The target was the putative N-acetyltransferase YjcF from bacteria.

Target sequence: MKPMLDVQVVRTEEQLAHCLSVRRKVFVEEQGVPEQLETDELDNLSSGARHVLAVHGDQPVGTGRWKRYAADAAKLQRIAVLPDWRGHGFGLAILHALEASALAEGCDRAILDAQVHARRFYEQAGYAAESEDIFDDAGIPHIRMEKRLIG

Starting minibinder sequence: SSVEAELEAKLAKLEPENAEVARLFVETAFESNKRMGLSPEEARELSAKPLKAFVDTLAKDPKDLGFSEEEVEVLKEAADLIVNRIVELVRQAQ

Predicted starting complex, target first:
């Protein structure tokens, strides 16, 4: 058997719970984000936000979500891959699934706030910084990046 | 200052683009701490956790992020200098 990565659009509470579990392990346990601040109102199926769950051999290994930012734009957030599964292209697969989901719902561009040290990863995925403005989030430098999903 | 000089000596071992990431970390943390009105002691405490997260992230995926393993080791060795530089800037701004 050769299990492959499967990135699923979340449709059930069980899938969402797996997304939140991955996020807890990465953001809360690994990075130290306070647990009560890591989740928000977009973490329910009725919120209009869209989540994806990456599964490898039936094991949840990654997640991401997007919310509508403008009529034609999706903002991608909460992209996480469990530590033992990094470096295998799973981050890119999650990113592509979010982009496809957003495109299917009428977004023609995606934006995100990248930690500056991850800028090269997003550039290789086709994102570009539209401004060189660096801003703070939790004491870590970030840069806004954008990609056109059409063309 | 001698903290600044020692930090720059460590950063000189990194590729220029990666050294700039570290400098942006220092600048961003300083400006954030200054904006919040933090004391040097508070700035030290609040800078330690984001720095650890930054270094730990690089250590897990150095090549995907454009860092070598050697560069990650340099950043681990420079961690105290990075915090000391942030604290120094906060102290000087008071």
């Amino acid at each position: 058997m050769k299990p492959m990565l499967d990135v699923q659009v979340v449709r059930t509470e069980e899938q969402l719970a797996h997304c939140l579990s991955v996020r807890r392990k990465v953001f809360v346990e690994e990075q130290g984000v306070p647990e009560q601040l890591e989740t928000d109102e977009l973490d329910n199926l009725s919120s209009g936000a869209r989540h994806v769950l990456a599964v490898h051999g039936d094991q949840p290994v990654g997640t991401g979500r997007w919310k509508r930012y403008a009529a034609d734009a999706a903002k991608l957030q909460r992209i996480a891959v469990l530590p033992d599964w990094r470096g295998h292209g799973f981050g890119l697969a999650i990113l592509h699934a979010l982009e496809a989901s957003a495109l299917a719902e009428g977004c023609d561009r995606a934006i995100l706030d990248a930690q500056v040290h991850a800028r090269r990863f997003y550039e290789q995925a086709g994102y570009a910084a539209e401004s060189e403005d660096i801003f703070d989030d939790a004491g870590i430098p970030h840069i806004r990046m954008e990609k056109r999903l059409i063309g | 200052s001698s903290v600044e000089a020692e930090l720059e000596a460590k950063l000189a071992k990194l590729e220029p683009e990666n050294a700039e990431v570290a400098r942006l970390f220092v600048e961003t943390a300083f400006e954030s701490n200054k904006r919040m009105g933090l004391s040097p002691e508070e700035a030290r405490e609040l800078s330690a956790k984001p720095l650890k997260a930054f270094v730990d992230t690089l250590a897990k995926d150095p090549k995907d992020l454009g860092f070598s393993e050697e560069e990650v080791e340099v950043l681990k060795e420079a961690a105290d200098l990075i915090v000391n530089r942030i604290v120094e800037l906060v102290r000087q701004a008071q």

All structures and binding effects described here were computed, and only experiments could confirm them.

The first variant, Thr28→Phe in the binder's second helix, underperformed the starting design in silico. The threonine had rested against target Asp136 and Pro141, whereas with phenylalanine the binder could not be placed reliably on the target. The ring was probably too large for this site. The starting design remained the reference, the best design so far and the basis for the next change.

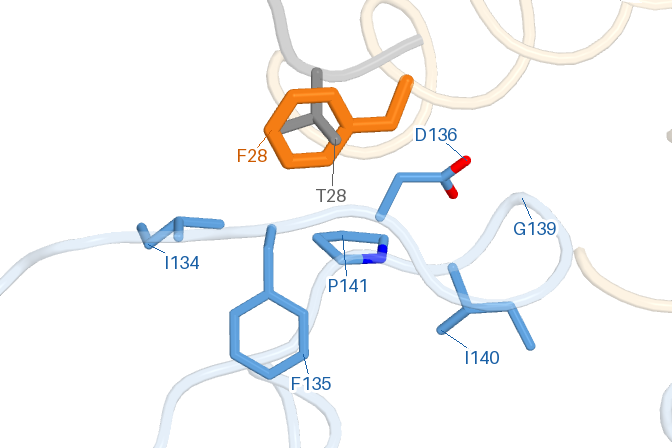
Thr28→Phe near target Asp136, Ile140 and Pro141, with the old side chain in gray, the new one in orange and target residues in blue. These views use one predicted model apiece and draw its polar contacts as dashes; the text counts only contacts that most of the models share.

Asp64→Gly, in a binder loop, increased predicted affinity greatly. The aspartate had only grazed target Gly87 and Phe121, and the glycine made similarly light contact with target Arg120, Phe121 and Gln124. Nearby, however, the backbone of binder Gly66 gained a hydrogen bond to target Arg120. Glycine allows backbone shapes that other residues resist, which may have let the loop settle against the target. This variant became the reference.

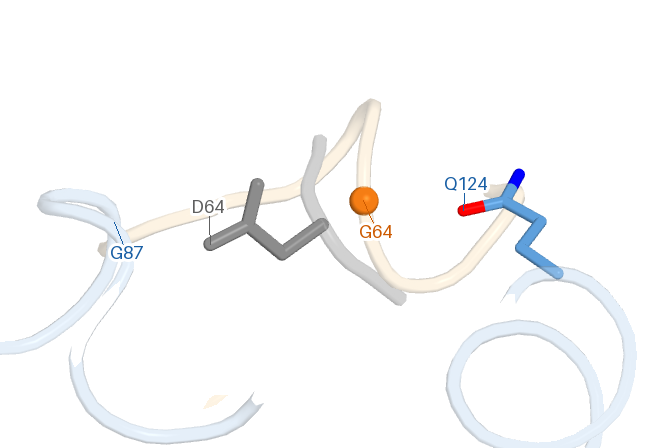
Asp64→Gly with target Gly87 and Gln124.

Next along the loop, Leu65→Val caused a large decrease in predicted affinity. Leucine had packed against target Ala118, and the valine variant had no dependable binding pose. Valine is also hydrophobic, but it is shorter and branches close to the backbone, so it may have lacked the necessary reach.

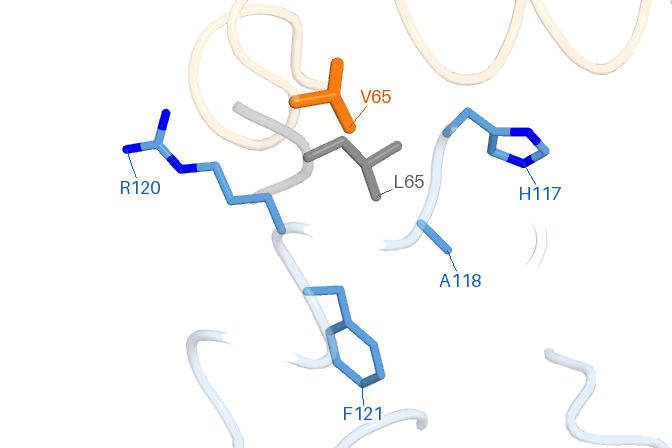
Leu65→Val with target His117, Ala118, Arg120 and Phe121.

Asn18→His, in the second helix, underperformed the reference in silico. Asparagine had lightly touched target Arg120, while histidine found no lasting partner. Binder Pro50 gained packing against target Ile140, but the hydrogen bond from binder Gly66 to target Arg120 disappeared, suggesting that the ring disturbed the arrangement around that arginine.

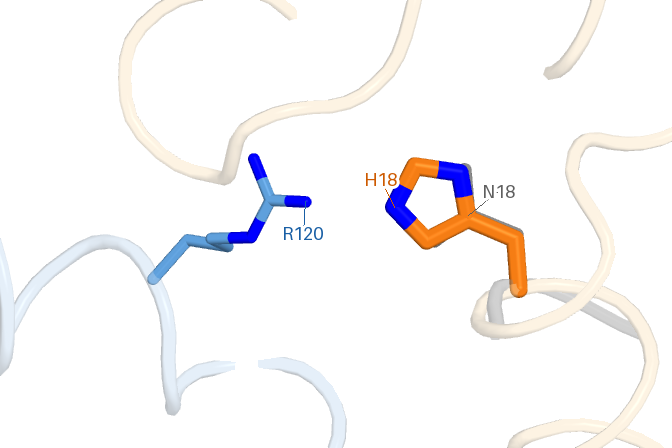
Asn18→His with target Arg120.

Predicted affinity fell sharply with Phe54→Ser in the third helix. Phenylalanine had lain against target His117, whereas serine merely brushed that residue and target Ile140. Binder Thr28 also lost its packing against target Gly139. A small polar side chain probably could not replace the hydrophobic surface that the ring had supplied.

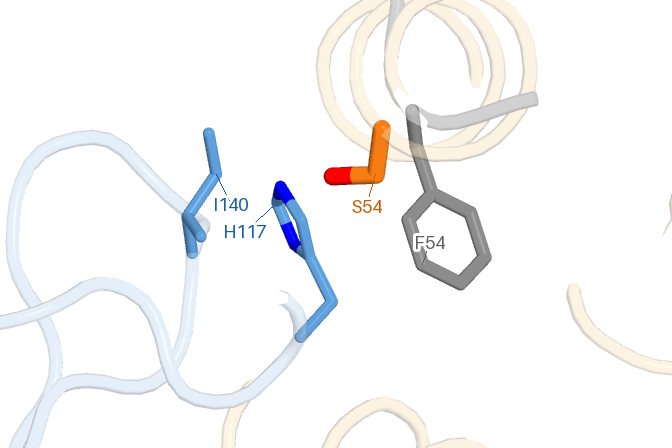
Phe54→Ser with target His117 and Ile140.

The loop variant Leu65→Glu underperformed by a wide margin in silico. It yielded no trustworthy model of the complex, so its contacts could not be read. Placing a charge where leucine had covered target Ala118 would plausibly be costly, because a carboxylate gains little from a methyl group in return for shedding water.

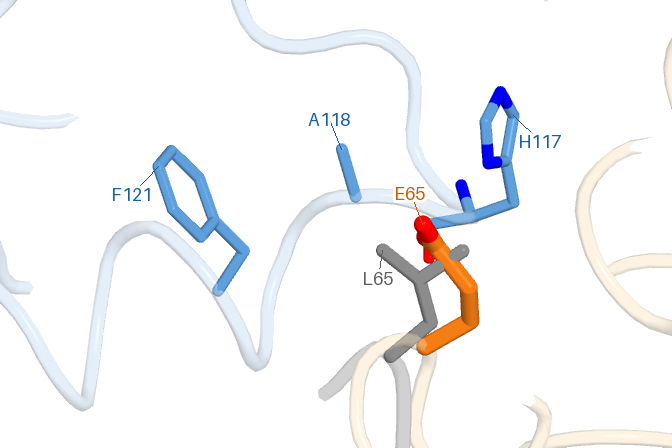
Leu65→Glu with target His117, Ala118 and Phe121.

Lys49→Tyr, in the third helix, strongly decreased predicted affinity. Lysine had packed against target Gly32, and with tyrosine the binding pose became uncertain. A flexible lysine can follow the exposed backbone around a glycine, a fit that a rigid ring may have been unable to reproduce.

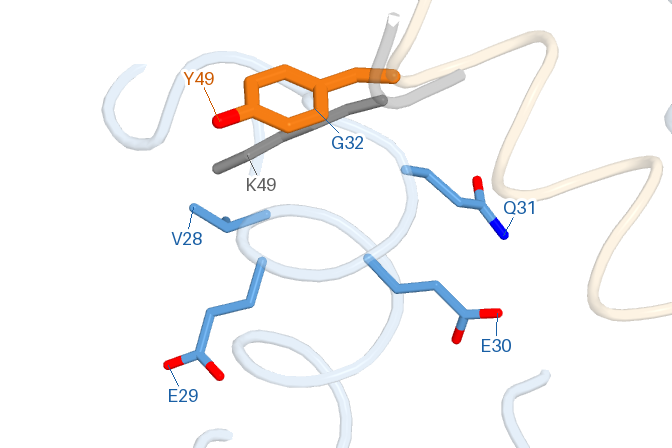
Lys49→Tyr, laid onto the earlier design's pose, with target Val28 through Gly32.

Leu46→Arg, also in the third helix, outperformed the reference in silico. Leucine had made no consistent contact, while arginine just reached target Ala138 and Gly139. Elsewhere, binder Ser32 gained a hydrogen bond to target Asp136 and binder Pro50 packed against target Ile140, although binder Thr28 lost its packing against target Gly139. Since the arginine's own contact was light, the benefit may have come from a small adjustment in how the binder sat. The change was carried forward alongside Gly64.

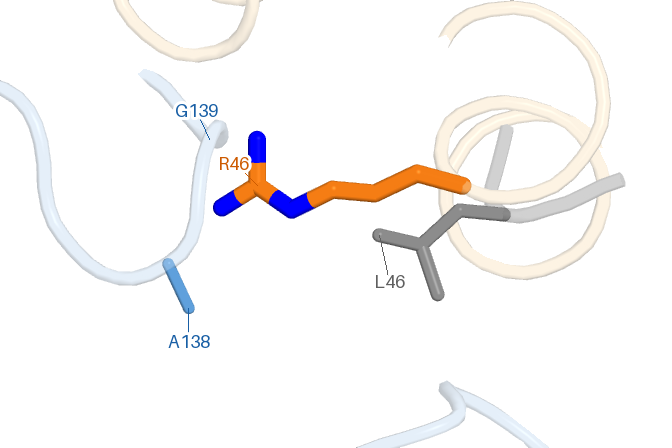
Leu46→Arg with target Ala138 and Gly139.

On this new reference, Leu65→Gln brought a steep decrease in predicted affinity. Leucine's contact with target Ala118 gave way to a complex that could not be modelled with confidence. Glutamine is neutral, so charge alone was unlikely to explain the earlier glutamate result. The site seemed to need a substantial nonpolar surface.

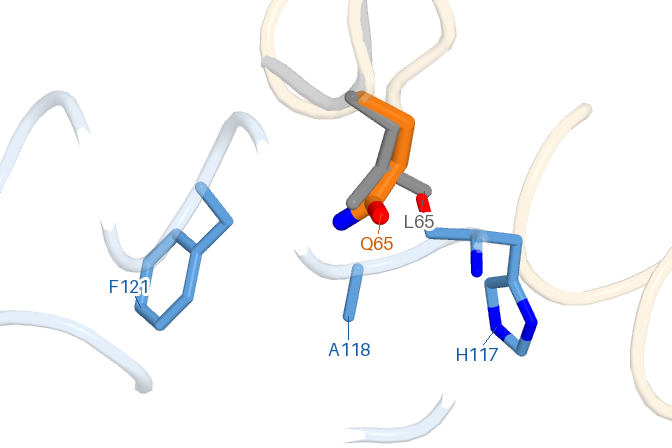
Leu65→Gln, laid onto the earlier design's pose, with target His117, Ala118 and Phe121.

Asn18→His was tried again, now with Arg46 present in the binder, and it underperformed severely in silico. In this reference the asparagine formed a hydrogen bond to target Arg120. Histidine held no stable contact, and binder Leu58 also lost its packing against target His117. The penalty may have been larger this time because the asparagine had a more definite interaction to lose.

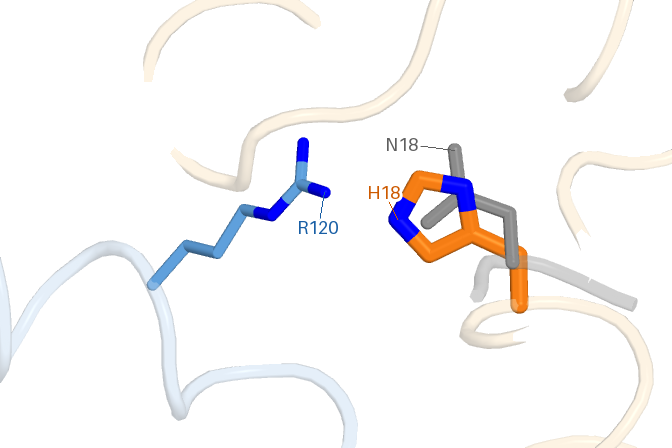
Asn18→His beside target Arg120.

Thr28→Trp lowered predicted affinity greatly. Threonine had nestled among target Asp136, Ile140 and Pro141, and no reliable pose emerged with tryptophan. Together with the phenylalanine result, this suggested that the second helix approached the target too closely here to admit an aromatic ring.

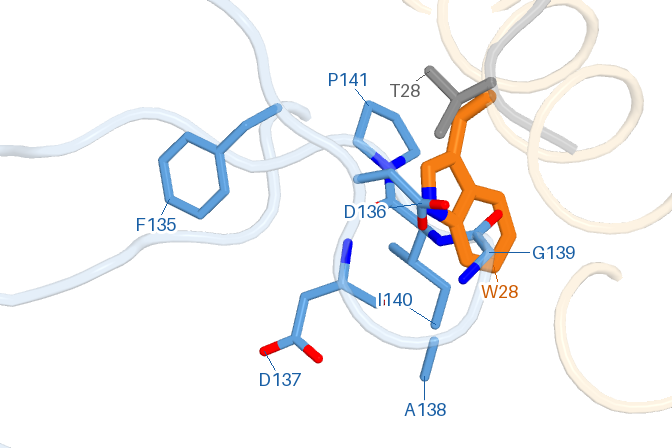
Thr28→Trp, laid onto the earlier design's pose, with target Phe135 through Pro141.

With Arg46→Lys, predicted affinity was essentially unchanged. Lysine did not maintain arginine's light contact with target Ala138 and Gly139. Binder Ser32 lost its hydrogen bond to target Asp136 and binder Pro50 its packing against target Ile140, while binder Thr28 regained contact with target Gly139. Either long, positively charged residue apparently served, despite the different contacts. The reference kept arginine.

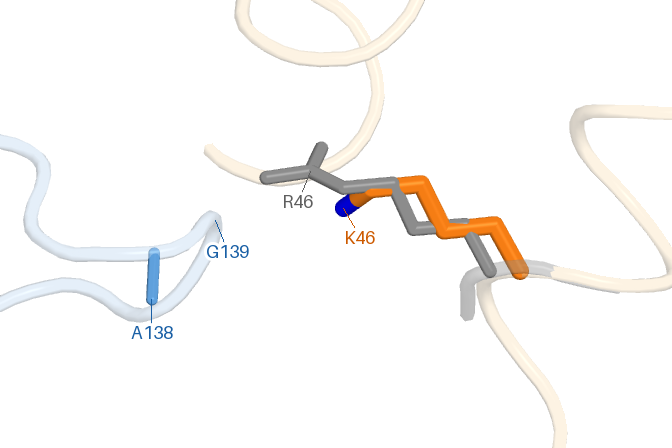
Arg46→Lys with target Ala138 and Gly139.

Ser32→Asn, in the second helix, underperformed heavily in silico. Serine had formed a hydrogen bond to target Asp136, and the variant could not be positioned with any certainty. Asparagine can also donate hydrogen bonds, but its larger amide may have been hard to accommodate in this particular reference.

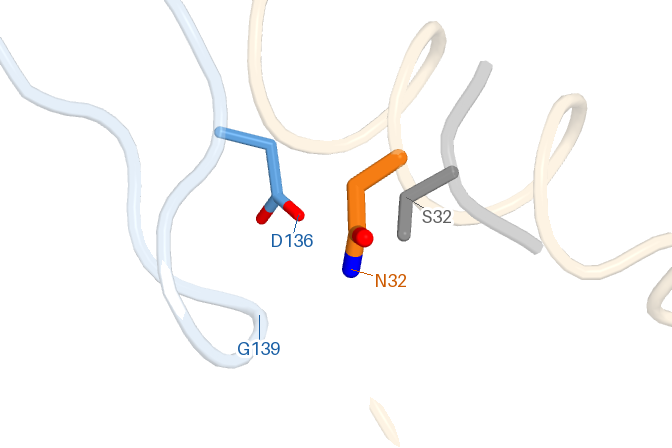
Ser32→Asn with target Asp136 and Gly139.

Leu65→Tyr increased predicted affinity. Where leucine had packed against target Ala118 alone, tyrosine spanned target His117, Ala118 and Phe121. Its broad ring probably suited this partly aromatic patch, offering the reach that valine lacked and more nonpolar surface than glutamate or glutamine. Binder Val21 also gained packing against target Val116. There were two apparent costs: binder Lys60 lost a salt bridge with target Asp84, and binder Asp56 came close to the similarly charged target Glu30. The variant nevertheless became the reference.

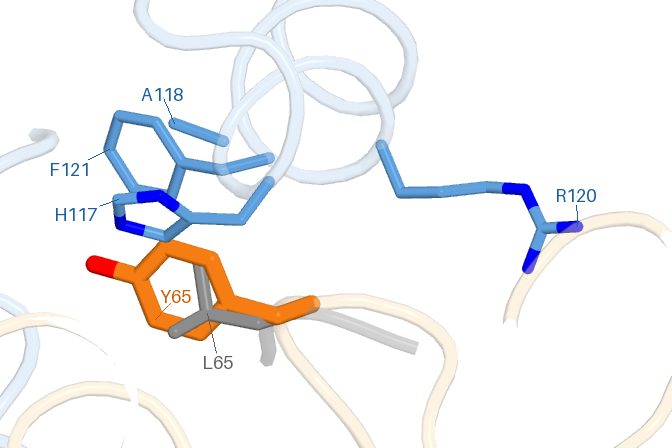
Leu65→Tyr with target His117, Ala118, Arg120 and Phe121.

A decrease in predicted affinity followed Arg46→Asn. The shorter, neutral side chain lost the light contact with target Ala138 and Gly139, and binder Pro50 no longer packed against target Ile140. Binder Asp56 moved clear of target Glu30, but any relief was evidently insufficient. Taken with leucine and lysine, this pointed to length, positive charge or both as useful at position 46.

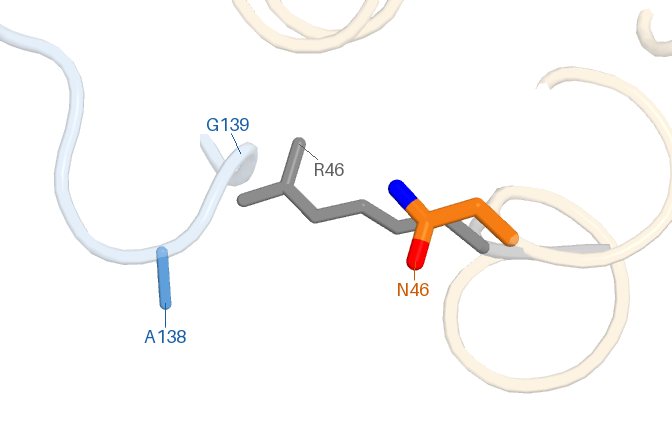
Arg46→Asn with target Ala138 and Gly139.

The Phe54→Ile variant outperformed the reference in silico. Both side chains packed against target His117, so the contacts did not explain the gain. Alongside the serine result, it suggested that this third-helix position needed hydrophobic bulk but not necessarily a ring. Isoleucine was carried forward.

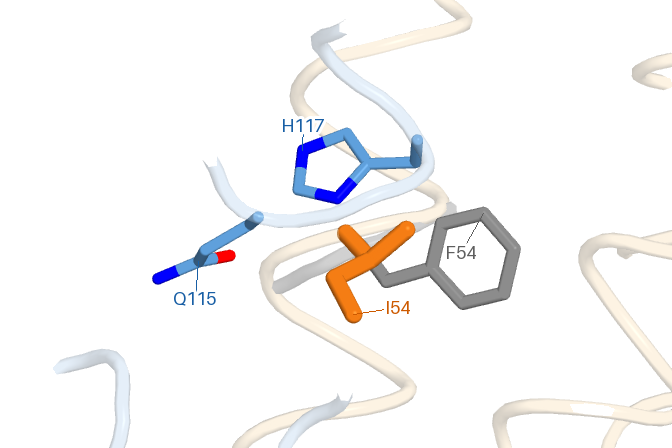
Phe54→Ile with target Gln115 and His117.

When Ser32→Asn was repeated in the binder carrying Tyr65 and Ile54, predicted affinity held about level. Serine's hydrogen bond to target Asp136 was exchanged for packing against target Gly139, and binder Tyr65 lost its packing against target His117. A change that had been very damaging was now tolerated, perhaps because the rest of the interface had become more secure. Serine stayed in the reference.

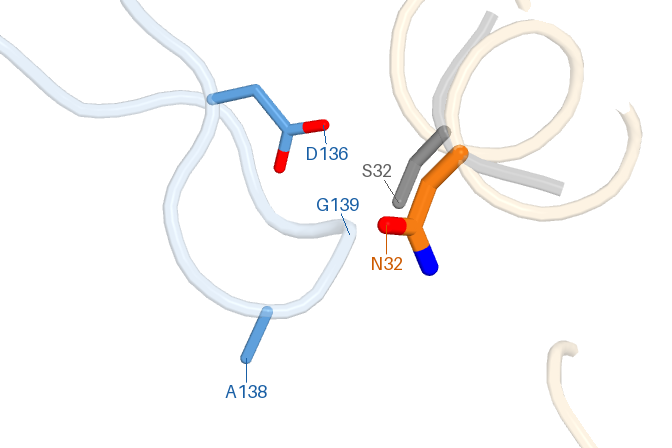
Ser32→Asn with target Asp136, Ala138 and Gly139.

The best design overall combined Leu46→Arg/Phe54→Ile/Asp64→Gly/Leu65→Tyr. It far outperformed the starting design in silico, and its interface was predicted with confidence.

Final sequence: SSVEAELEAKLAKLEPENAEVARLFVETAFESNKRMGLSPEEARERSAKPLKAIVDTLAKDPKGYGFSEEEVEVLKEAADLIVNRIVELVRQAQ

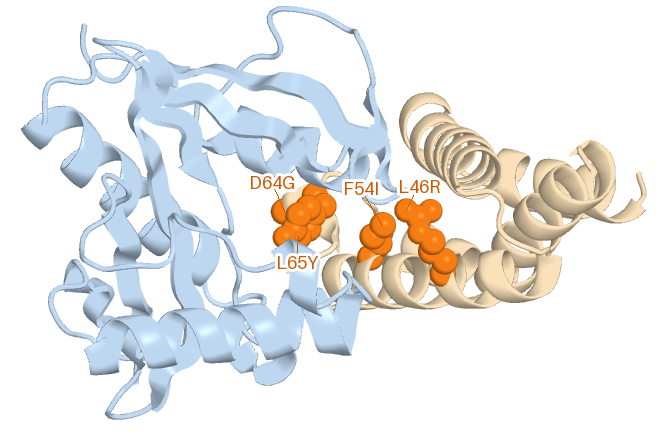
The whole final complex, with the target in pale blue, the binder in pale orange and side chains that differ from the start as orange spheres.

Against YjcF, the predictions favored nonpolar coverage of the target's helical patch at Val116, His117, Ala118 and Phe121, supplied by binder Val21, Ile54 and Tyr65. Position 54 did best with a medium-sized hydrophobic side chain, and position 65 with a broad aromatic one. Beside this patch, target Arg120 took polar partners: a salt bridge from binder Glu17 and hydrogen bonds from binder Asn18 and the Gly66 backbone, the latter apparently helped by glycine at position 64.

Along target Ile134 to Pro141, the models favored a compact threonine at binder position 28, supported by packing from binder Leu24 and Pro50. Binder Ser32 and Arg35 engaged target Asp136, and a long, positively charged side chain was preferred at binder position 46. Binder Lys49 and Ala53 met target Glu29 to Gly32, while binder Thr57 and Lys60 met target Arg86, though of these four binder positions only 49 was varied.

On the binder, the predictions argued against aromatic rings at position 28, tyrosine at 49, histidine at 18, leucine or asparagine at 46, serine at 54, and short or flexible polar side chains at 65. Serine was the safer choice at position 32, where tolerance of asparagine depended on the rest of the design.